The target is HsaB, the reductase subunit of a bacterial flavin-dependent monooxygenase.

Target sequence: MTVVTTVTDAGEPVGLTANSFSSVSLEPPLVLFCLDRSSHNLDAFRASGRFAVNVLGDEQRDLSVRFSTTIGDRWDGVAWERWETGAPVLDGCLATLDCETEAVHDGGDHVILVGRVKRLASTADGKPLLYFRGNYATVED

Starting nanobody, numbered sequentially along the chain: QLQLVESGGGLVQAGGSMRLSCAASRNFDNFEMGWHRQAPGKQRELVAKIFEEFTDYADSVKGRFTISRDNTKNTVYLQMNSLKVEDTAVYYCAARDVFEGKEYWGQGTQVTVSS

Folding the sequences together gives this model.
Amino acid sequence: MTVVTTVTDAGEPVGLTANSFSSVSLEPPLVLFCLDRSSHNLDAFRASGRFAVNVLGDEQRDLSVRFSTTIGDRWDGVAWERWETGAPVLDGCLATLDCETEAVHDGGDHVILVGRVKRLASTADGKPLLYFRGNYATVED
Amino acid sequence: QLQLVESGGGLVQAGGSMRLSCAASRNFDNFEMGWHRQAPGKQRELVAKIFEEFTDYADSVKGRFTISRDNTKNTVYLQMNSLKVEDTAVYYCAARDVFEGKEYWGQGTQVTVSS
């Protein structure tokens, strides 16, 4: 599971939980995610020219839940910082990829956002937060 | 496909209470659930929504209506207290898949508040 983040022109953070992350290219370093056209965040992601992919660890279910709903102030009490692009980088993730938007493609009822990776961080330890058949899960040894 | 079936509507006097139920055809843990209503000649409006511990209400119903869920019965409830004639409408259960954004709607149940 990931939380994909961006920032508005006014500097307000935007984020949503996504499960459609993929690698695309090593040189240049490209990744993608897919965003439903019905998302209220679509305009922010299209306009900002940047996004971060925050790969969640298995202890971060609460972040996944928080960014999957439209209810409440999702950013209250959330620890994050800015890297090169200014997209929010969430603290404590398994990995984070700070991206400039390379392209936006039509994908039927979704759009495909391709990002060029400007900075990557990851931890050697930890397990990914998984989502399978409507349930959160983790990898066991 | 998620199917939603509302029940519990009917006639009630102003100041009274009523509880609506929405039965889902399957588990809805990853769905933001909600109630909307449409009065005659008006646009459909949000009444309340719930996801996990998060709830939100229209200003016109705050303090009078309570949304809740029972995941073991795949059911969402709307407890309506201190009902007003203005609450007369068809009430619809709705679900939004929080990851895919797809929306599902019930057929609606009539609530009529008489003075």
């Amino acid at each position: 599971m990931t939380v994909v983040t961006t920032v508005t022109d006014a500097g307000e953070p935007v984020g949503l939980t996504a499960n459609s992350f993929s690698s695309v290219s090593l040189e240049p370093p490209l990744v993608l995610f897919c965003l439903d056209r019905s998302s209220h965040n679509l305009d922010a992601f299209r306009a900002s020219g940047r996004f971060a992919v925050n790969v969640l660890g298995d202890e971060q279910r609460d972040l996944s839940v928080r960014f999957s709903t439209t209810i409440g102030d999702r950013w209250d009490g959330v620890a994050w910082e800015r890297w090169e692009t200014g997209a929010p980088v969430l603290d404590g993730c398994l990995a984070t990829l700070d991206c400039e938007t390379e392209a936006v493609h039509d994908g039927g009822d979704h759009v495909i956002l391709v990002g060029r990776v400007k900075r990557l961080a990851s931890t050697a330890d930890g397990k990914p937060l998984l989502y399978f058949r409507g349930n959160y899960a983790t990898v066991e040894d | 496909q998620l199917q939603l079936v509302e029940s519990g509507g009917g006639l009630v006097q102003a100041g009274g209470s009523m509880r609506l139920s929405c039965a889902a055809s399957r588990n809805f843990d990853n769905f933001e659930m909600g109630w909307h209503r449409q009065a005659p000649g008006k646009q459909r409006e949000l009444v309340a929504k719930i996801f996990e511990e998060f709830t939100d209400y229209a200003d016109s119903v705050k303090g009078r209506f309570t949304i809740s869920r029972d995941n073991t019965k795949n059911t969402v409830y709307l407890q309506m207290n201190s009902l007003k004639v203005e609450d007369t409408a068809v009430y619809y259960c709705a679900a939004r898949d929080v990851f895919e954004g797809k929306e599902y709607w019930g057929q609606g149940t009539q609530v009529t508040v008489s003075s």

Everything said here about binding, structures and outcomes alike, is computed rather than measured.

What happens if the binder's CDR3 takes Arg96→Trp, Glu100→Ser and Lys102→Arg together?

Result: Predicted affinity falls, and the starting design remains the incumbent. Arg96 had hydrogen-bonded to the backbone of target Ser68, Glu100 only grazed target Asp36, and Lys102 had no lasting partner. The variant cannot be placed reliably, so its contacts cannot tell us which substitution hurts.

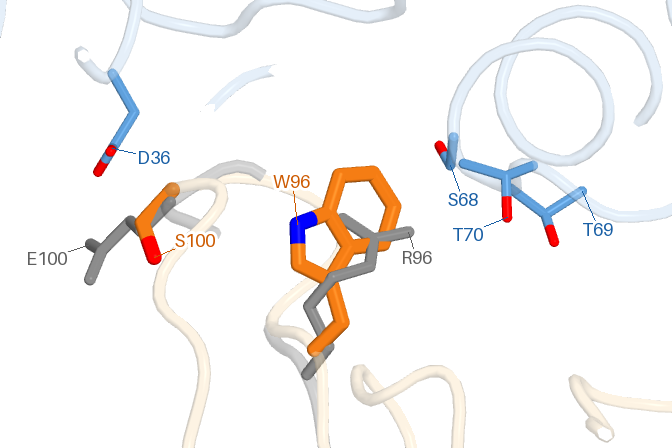
Arg96→Trp and Glu100→Ser near target Asp36 and Ser68, with old side chains gray, new ones orange and target residues blue. Only one of the repeated predictions is pictured each time, with dashes for its possible hydrogen bonds; the text follows the consensus of the predictions, so the two can differ.

How about Asp29→Asn in CDR1, with Phe51→Tyr and Phe54→Tyr in CDR2?

Result: The design ranks better, and all three substitutions are carried forward. Where Asp29 had no consistent contact, Asn29 hydrogen-bonds to target Asn135 and the Gly134 backbone. Tyr51 rests on target Val65 and Thr69 as before, while Tyr54 keeps target Ile71, adds Val65 and hydrogen-bonds to Asp62. The new polar contacts plausibly help, though no single substitution can take the credit.

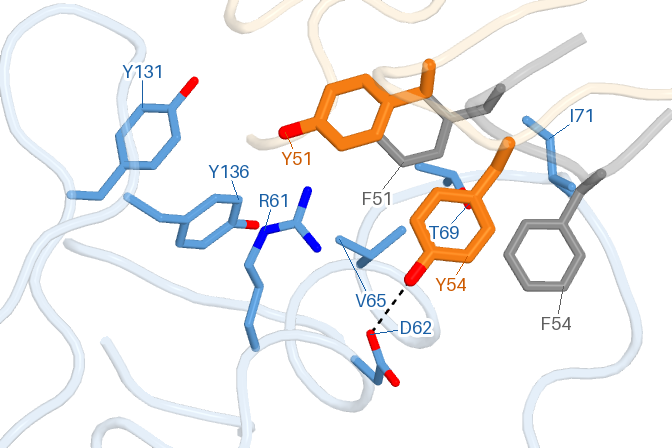
Phe51→Tyr and Phe54→Tyr with target Asp62, Val65, Thr69 and Ile71.

What do you expect from Glu32→Tyr in CDR1, Lys49→Phe in CDR2 and Phe99→Leu in CDR3?

Result: Predicted binding is sharply reduced. In the incumbent, Glu32 and Lys49 both hydrogen-bond to target Thr70, and Phe99 lies against target Met1, Thr17 and Tyr131. With all three replaced, no dependable binding mode emerges.

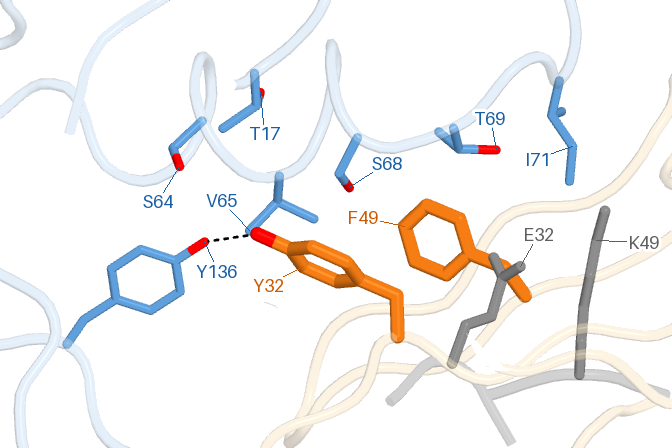
Glu32→Tyr and Lys49→Phe near target Ser68, Thr69 and Ile71.

And if the only substitution is Glu32→His?

Result: This ranks far worse, with an uncertain placement on the target. Glutamate bonds to both the side chain and the backbone of target Thr70, a double grip that an imidazole ring probably cannot reproduce.

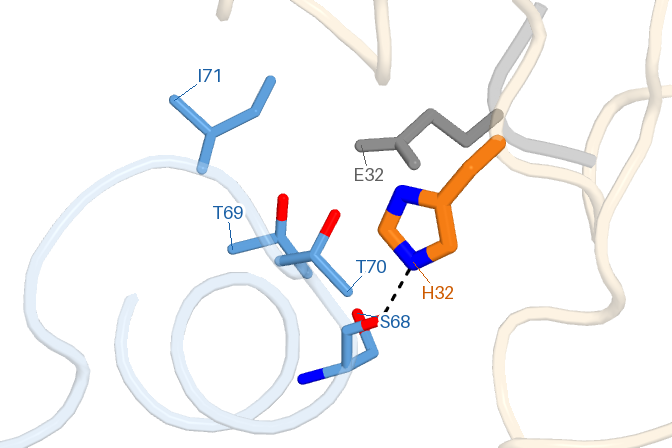
Glu32→His beside target Thr69 and Thr70.

How does a nonpolar ring fare there, with Glu32→Phe?

Result: The variant is expected to be a much weaker binder. Its pose is unresolved, but a phenyl ring has nothing to replace the hydrogen bonds to target Thr70.

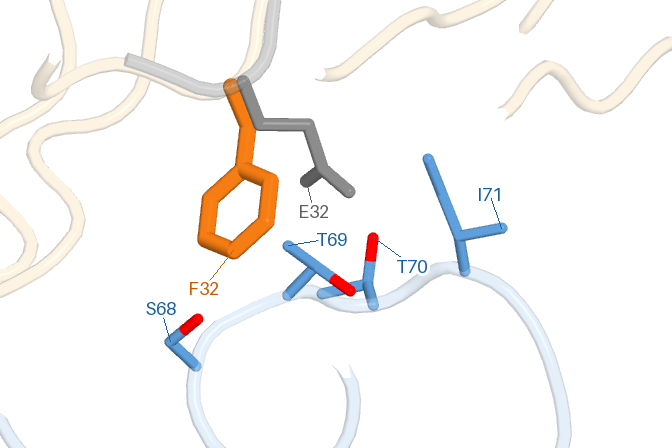
Glu32→Phe, overlaid on the incumbent's pose, beside target Thr69 and Thr70.

Back in CDR3, what does Glu100→Ser do by itself?

Result: Predicted affinity rises, and Ser100 joins the incumbent. Glutamate had held a negative charge close to target Asp36. The small, neutral serine sits against that aspartate, and its backbone hydrogen-bonds to target Ser38. Less repulsion and a closer fit are the likely reasons. Notice that this same substitution was hidden inside the first round's losing combination.

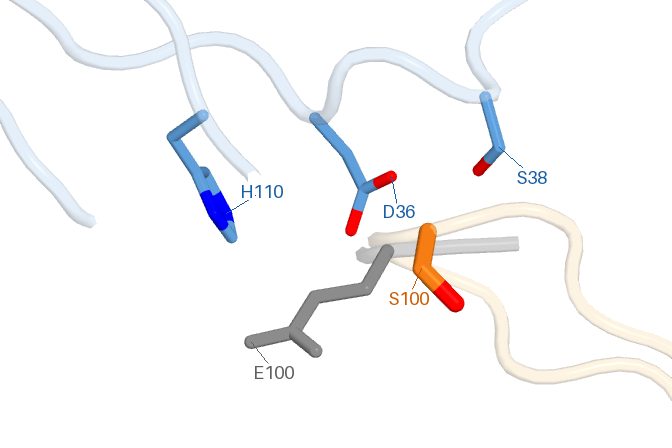
Glu100→Ser with target Asp36, Ser38 and His110.

What about Arg96→Trp, also from that first combination?

Result: It is predicted to diminish binding. Arginine bonded to the backbone of target Ser68 and leaned on Thr70, whereas tryptophan finds no stable contact. Binder Glu32 also loses its packing against target Thr69 and Thr70. Arginine's contacts apparently outweigh the cost of lying near the target's positive Arg74.

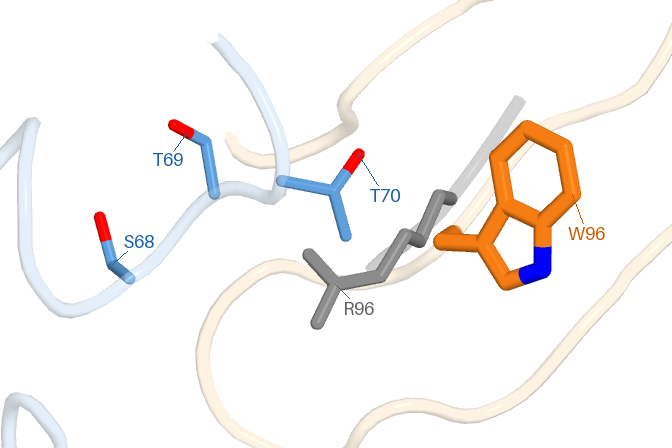
Arg96→Trp with target Ser68, Thr69 and Thr70.

Suppose CDR3 trades a ring for a small polar group, Phe99→Ser: which way does the prediction move?

Result: Predicted affinity falls steeply. Phenylalanine covered target Met1, Asn19 and Tyr131, and serine holds on to none of them. Binder Asn29 also lets go of target Gly134 and Asn135, suggesting that bulk at position 99 helps seat CDR1 as well.

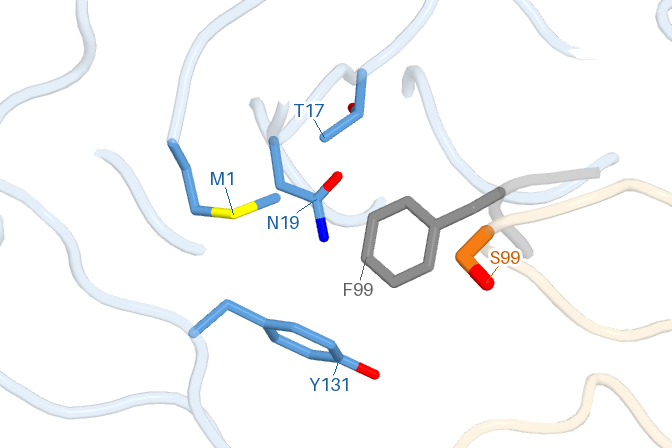
Phe99→Ser with target Met1, Thr17, Asn19 and Tyr131.

What follows from three leucines across CDR1 and CDR2, Asn30→Leu, Glu32→Leu and Tyr54→Leu?

Result: The design ranks far below the incumbent and has no trustworthy pose. The original side chains hydrogen-bonded to target Tyr131, Thr70 and Asp62, respectively. Leucine's side chain can make none of these bonds, though we cannot apportion the loss.

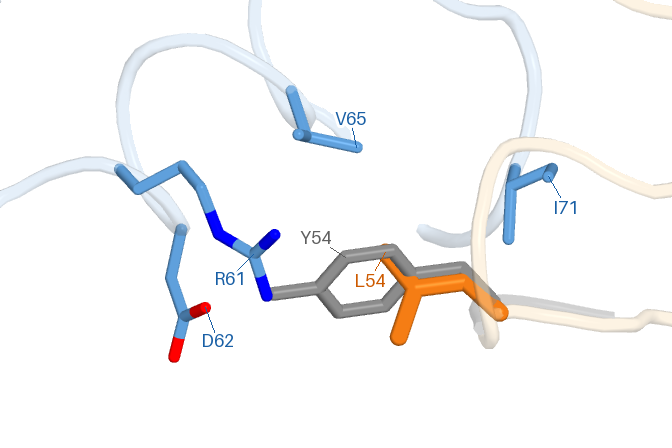
Tyr54→Leu, overlaid on the incumbent's pose, near target Asp62, Val65 and Ile71.

Where would you rank Asn29→Tyr, Glu32→Leu and Lys49→Gln, made together?

Result: Predicted binding is greatly reduced. This round replaces the binder's partner for target Gly134 and Asn135, along with both side chains that hydrogen-bond to Thr70. The new geometry is too uncertain to say what survives.

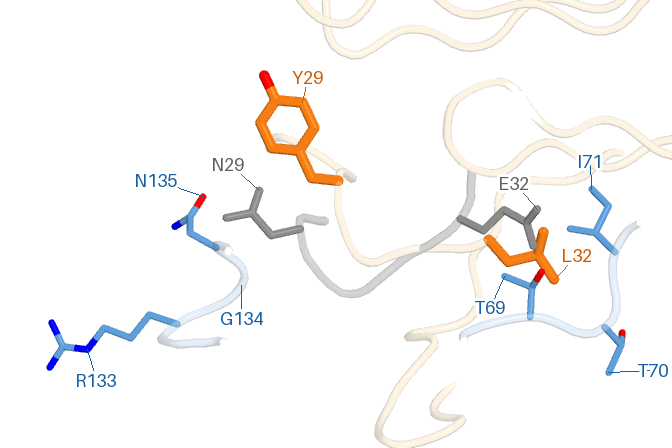
Glu32→Leu and Asn29→Tyr with target Thr70, Gly134 and Asn135.

How does the target respond to the more hydrophobic set Asn30→Met, Arg96→Trp and Ser100→Leu?

Result: A weaker binder is expected. Met30 still touches target Tyr131 and Trp96 touches target Thr70, but the hydrogen bonds from these positions to Tyr131 and Ser68 are gone. Leu100 merely brushes target Asp36 and His110, and loses the bond to Ser38. Packing seems a poor exchange for these polar contacts, taken as a group.

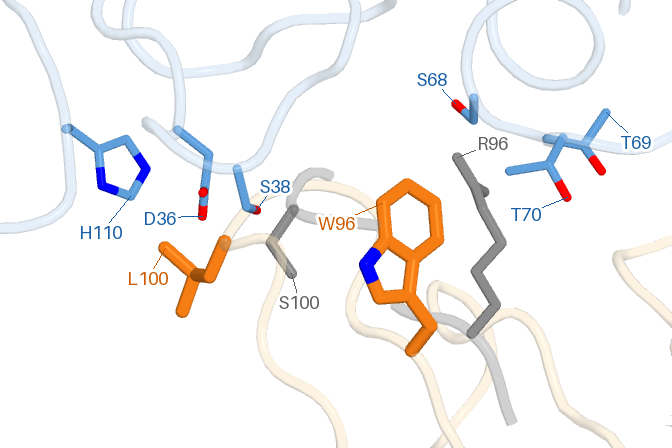
Arg96→Trp and Ser100→Leu with target Asp36, Ser38, Ser68 and Thr70.

Methionine is long and flexible like glutamate, but uncharged, so what does Glu32→Met do?

Result: Predicted affinity falls a long way, and the complex is poorly defined. Reach alone appears insufficient to engage target Thr70.

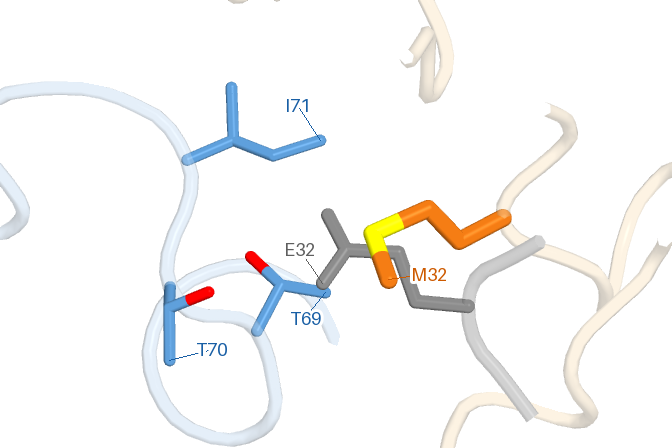
Glu32→Met beside target Thr69, Thr70 and Ile71.

In CDR2, what comes of Lys49→Trp alone?

Result: It is predicted to diminish binding severely. Tryptophan preserves lysine's contact with target Ile71 but gives up the hydrogen bonds to the side chain and backbone of Thr70. That points to the amino group as the valuable part of this lysine.

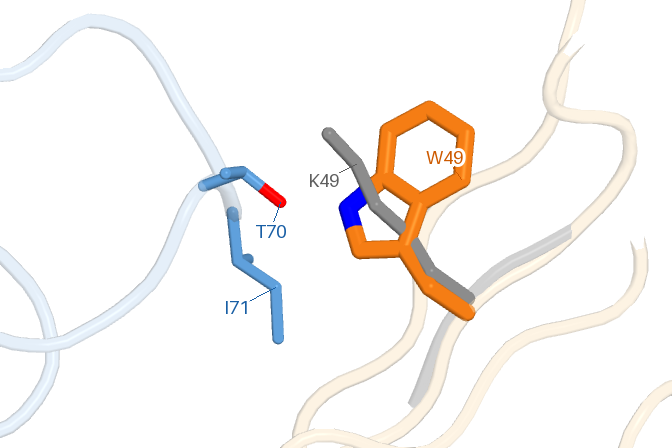
Lys49→Trp with target Thr70 and Ile71.

What if Glu32→His is combined with Phe99→His and Lys102→Arg?

Result: The combination ranks far worse, with no reliable placement. It alters the grip on target Thr70 and the ring against Met1, Asn19 and Tyr131; binder Lys102 had only skimmed target Asp36, Ser38 and Asp109. Since Glu32→His alone causes a large drop, we learn little about the other two.

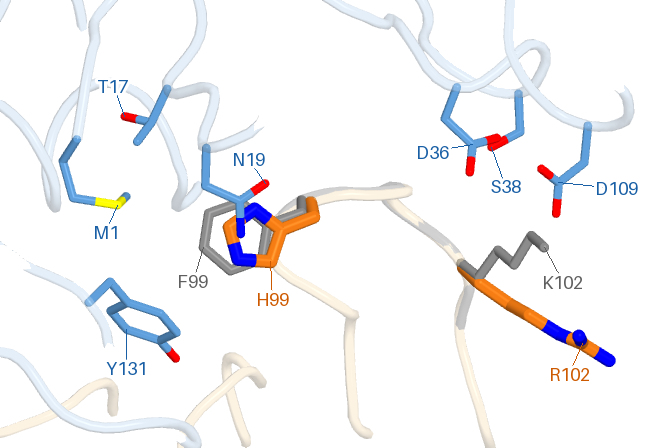
Phe99→His and Lys102→Arg, overlaid on the incumbent's pose, near target Met1, Asp36, Asp109 and Tyr131.

How does a short, neutral amide compare, in Glu32→Asn?

Result: Predicted binding is much reduced. Asparagine does form hydrogen bonds, but to target Thr69 and the Ser68 backbone instead of Thr70. Binder Lys49 also loses its bond to the Thr70 backbone, and binder Glu53 its salt bridge to target Arg61. Hydrogen bonds here do not seem interchangeable.

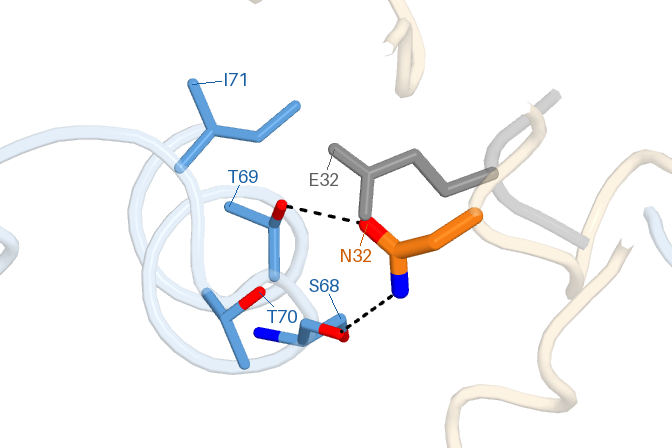
Glu32→Asn with target Ser68, Thr69 and Thr70.

What is the effect of going from aromatic to aliphatic with Phe99→Leu alone?

Result: Predicted binding is essentially unchanged, and the incumbent keeps Phe99. Leucine retains target Tyr131 but not Met1 or Asn19, and binder Ser100 loses its contacts with target Asp36 and Ser38. Those losses would not lead you to expect a tie. Set beside serine at position 99, leucine suggests that hydrophobic contact with Tyr131 matters most.

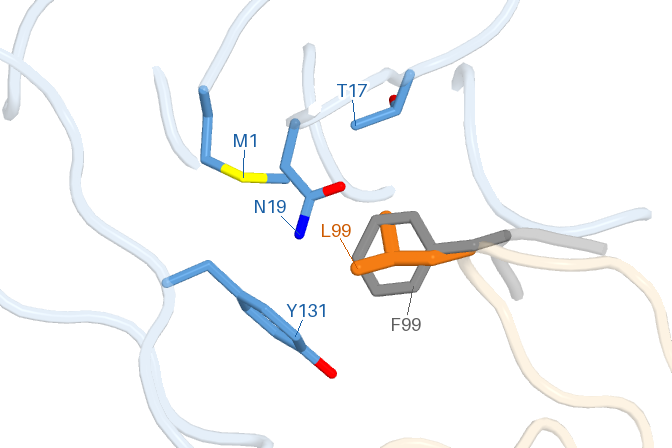
Phe99→Leu with target Met1, Asn19 and Tyr131.

Does a hydroxyl suit CDR1, in the form of Glu32→Thr?

Result: This is expected to be a far weaker binder, and no convincing pose is found. Threonine is polar, but probably lacks the reach and charge with which glutamate holds target Thr70.

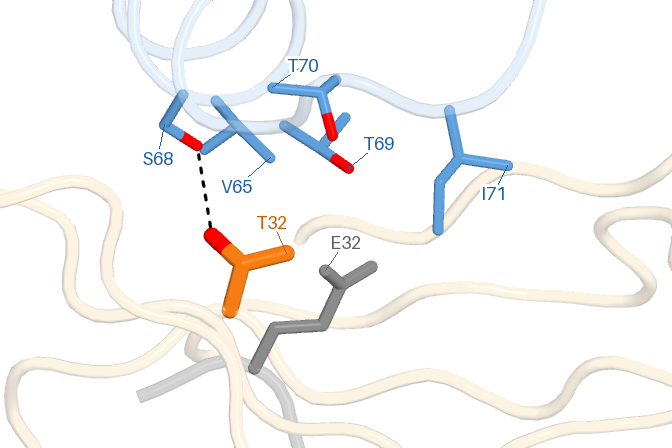
Glu32→Thr near target Ser68, Thr69, Thr70 and Ile71.

What would you predict for Asp56→Tyr in CDR2?

Result: It is predicted to boost binding strongly, and the variant becomes the incumbent. Aspartate hardly reached target Ile71 and Gly72, while tyrosine packs against Ile71. Elsewhere, binder Glu32 gains a hydrogen bond to target Thr69 and binder Tyr51 and Glu52 add packing, although bonds from Asn29 to target Asn135 and from Lys49 to the Thr70 backbone lapse. Replacing a little-used charge with a ring beside a hydrophobic residue probably explains the gain.

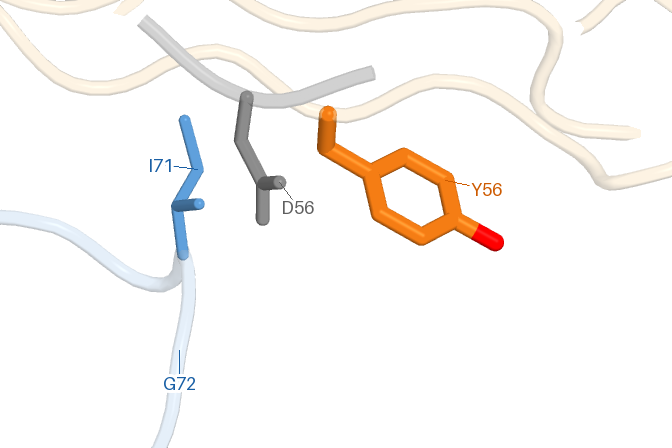
Asp56→Tyr with target Ile71 and Gly72.

The best design overall carries Asp29→Asn, Phe51→Tyr, Phe54→Tyr, Asp56→Tyr and Glu100→Ser. It ranks far better than the start, and its interface is predicted with confidence.

Final sequence: QLQLVESGGGLVQAGGSMRLSCAASRNFNNFEMGWHRQAPGKQRELVAKIYEEYTYYADSVKGRFTISRDNTKNTVYLQMNSLKVEDTAVYYCAARDVFSGKEYWGQGTQVTVSS

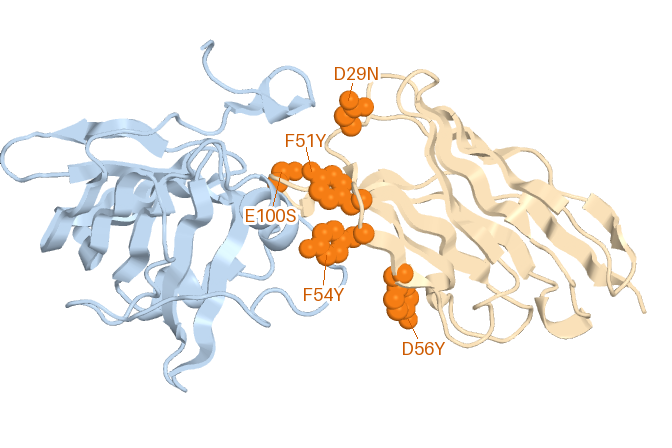
The final complex, with the target pale blue, the binder pale orange and side chains that differ from the start as orange spheres.

So what does HsaB want from a binder? The predictions favor polar partners for the target's Ser68 to Thr70 stretch: glutamate at binder position 32, lysine at 49 and arginine at 96. Around these they favor hydrophobic surface, with tyrosine at 56 against target Ile71, and phenylalanine or leucine at 99 against target Tyr131. Position 100 does best with a small, neutral serine beside target Asp36. Binder Asn29, Tyr51 and Tyr54 are favored as a group, the first meeting target Gly134 and the rings covering Val65 and Thr69.

The predictions argue against an acid at binder position 100, a small polar residue at 99, and tryptophan at 49 or 96. Most consistently, they argue against replacing Glu32, where every alternative tried ranks far worse.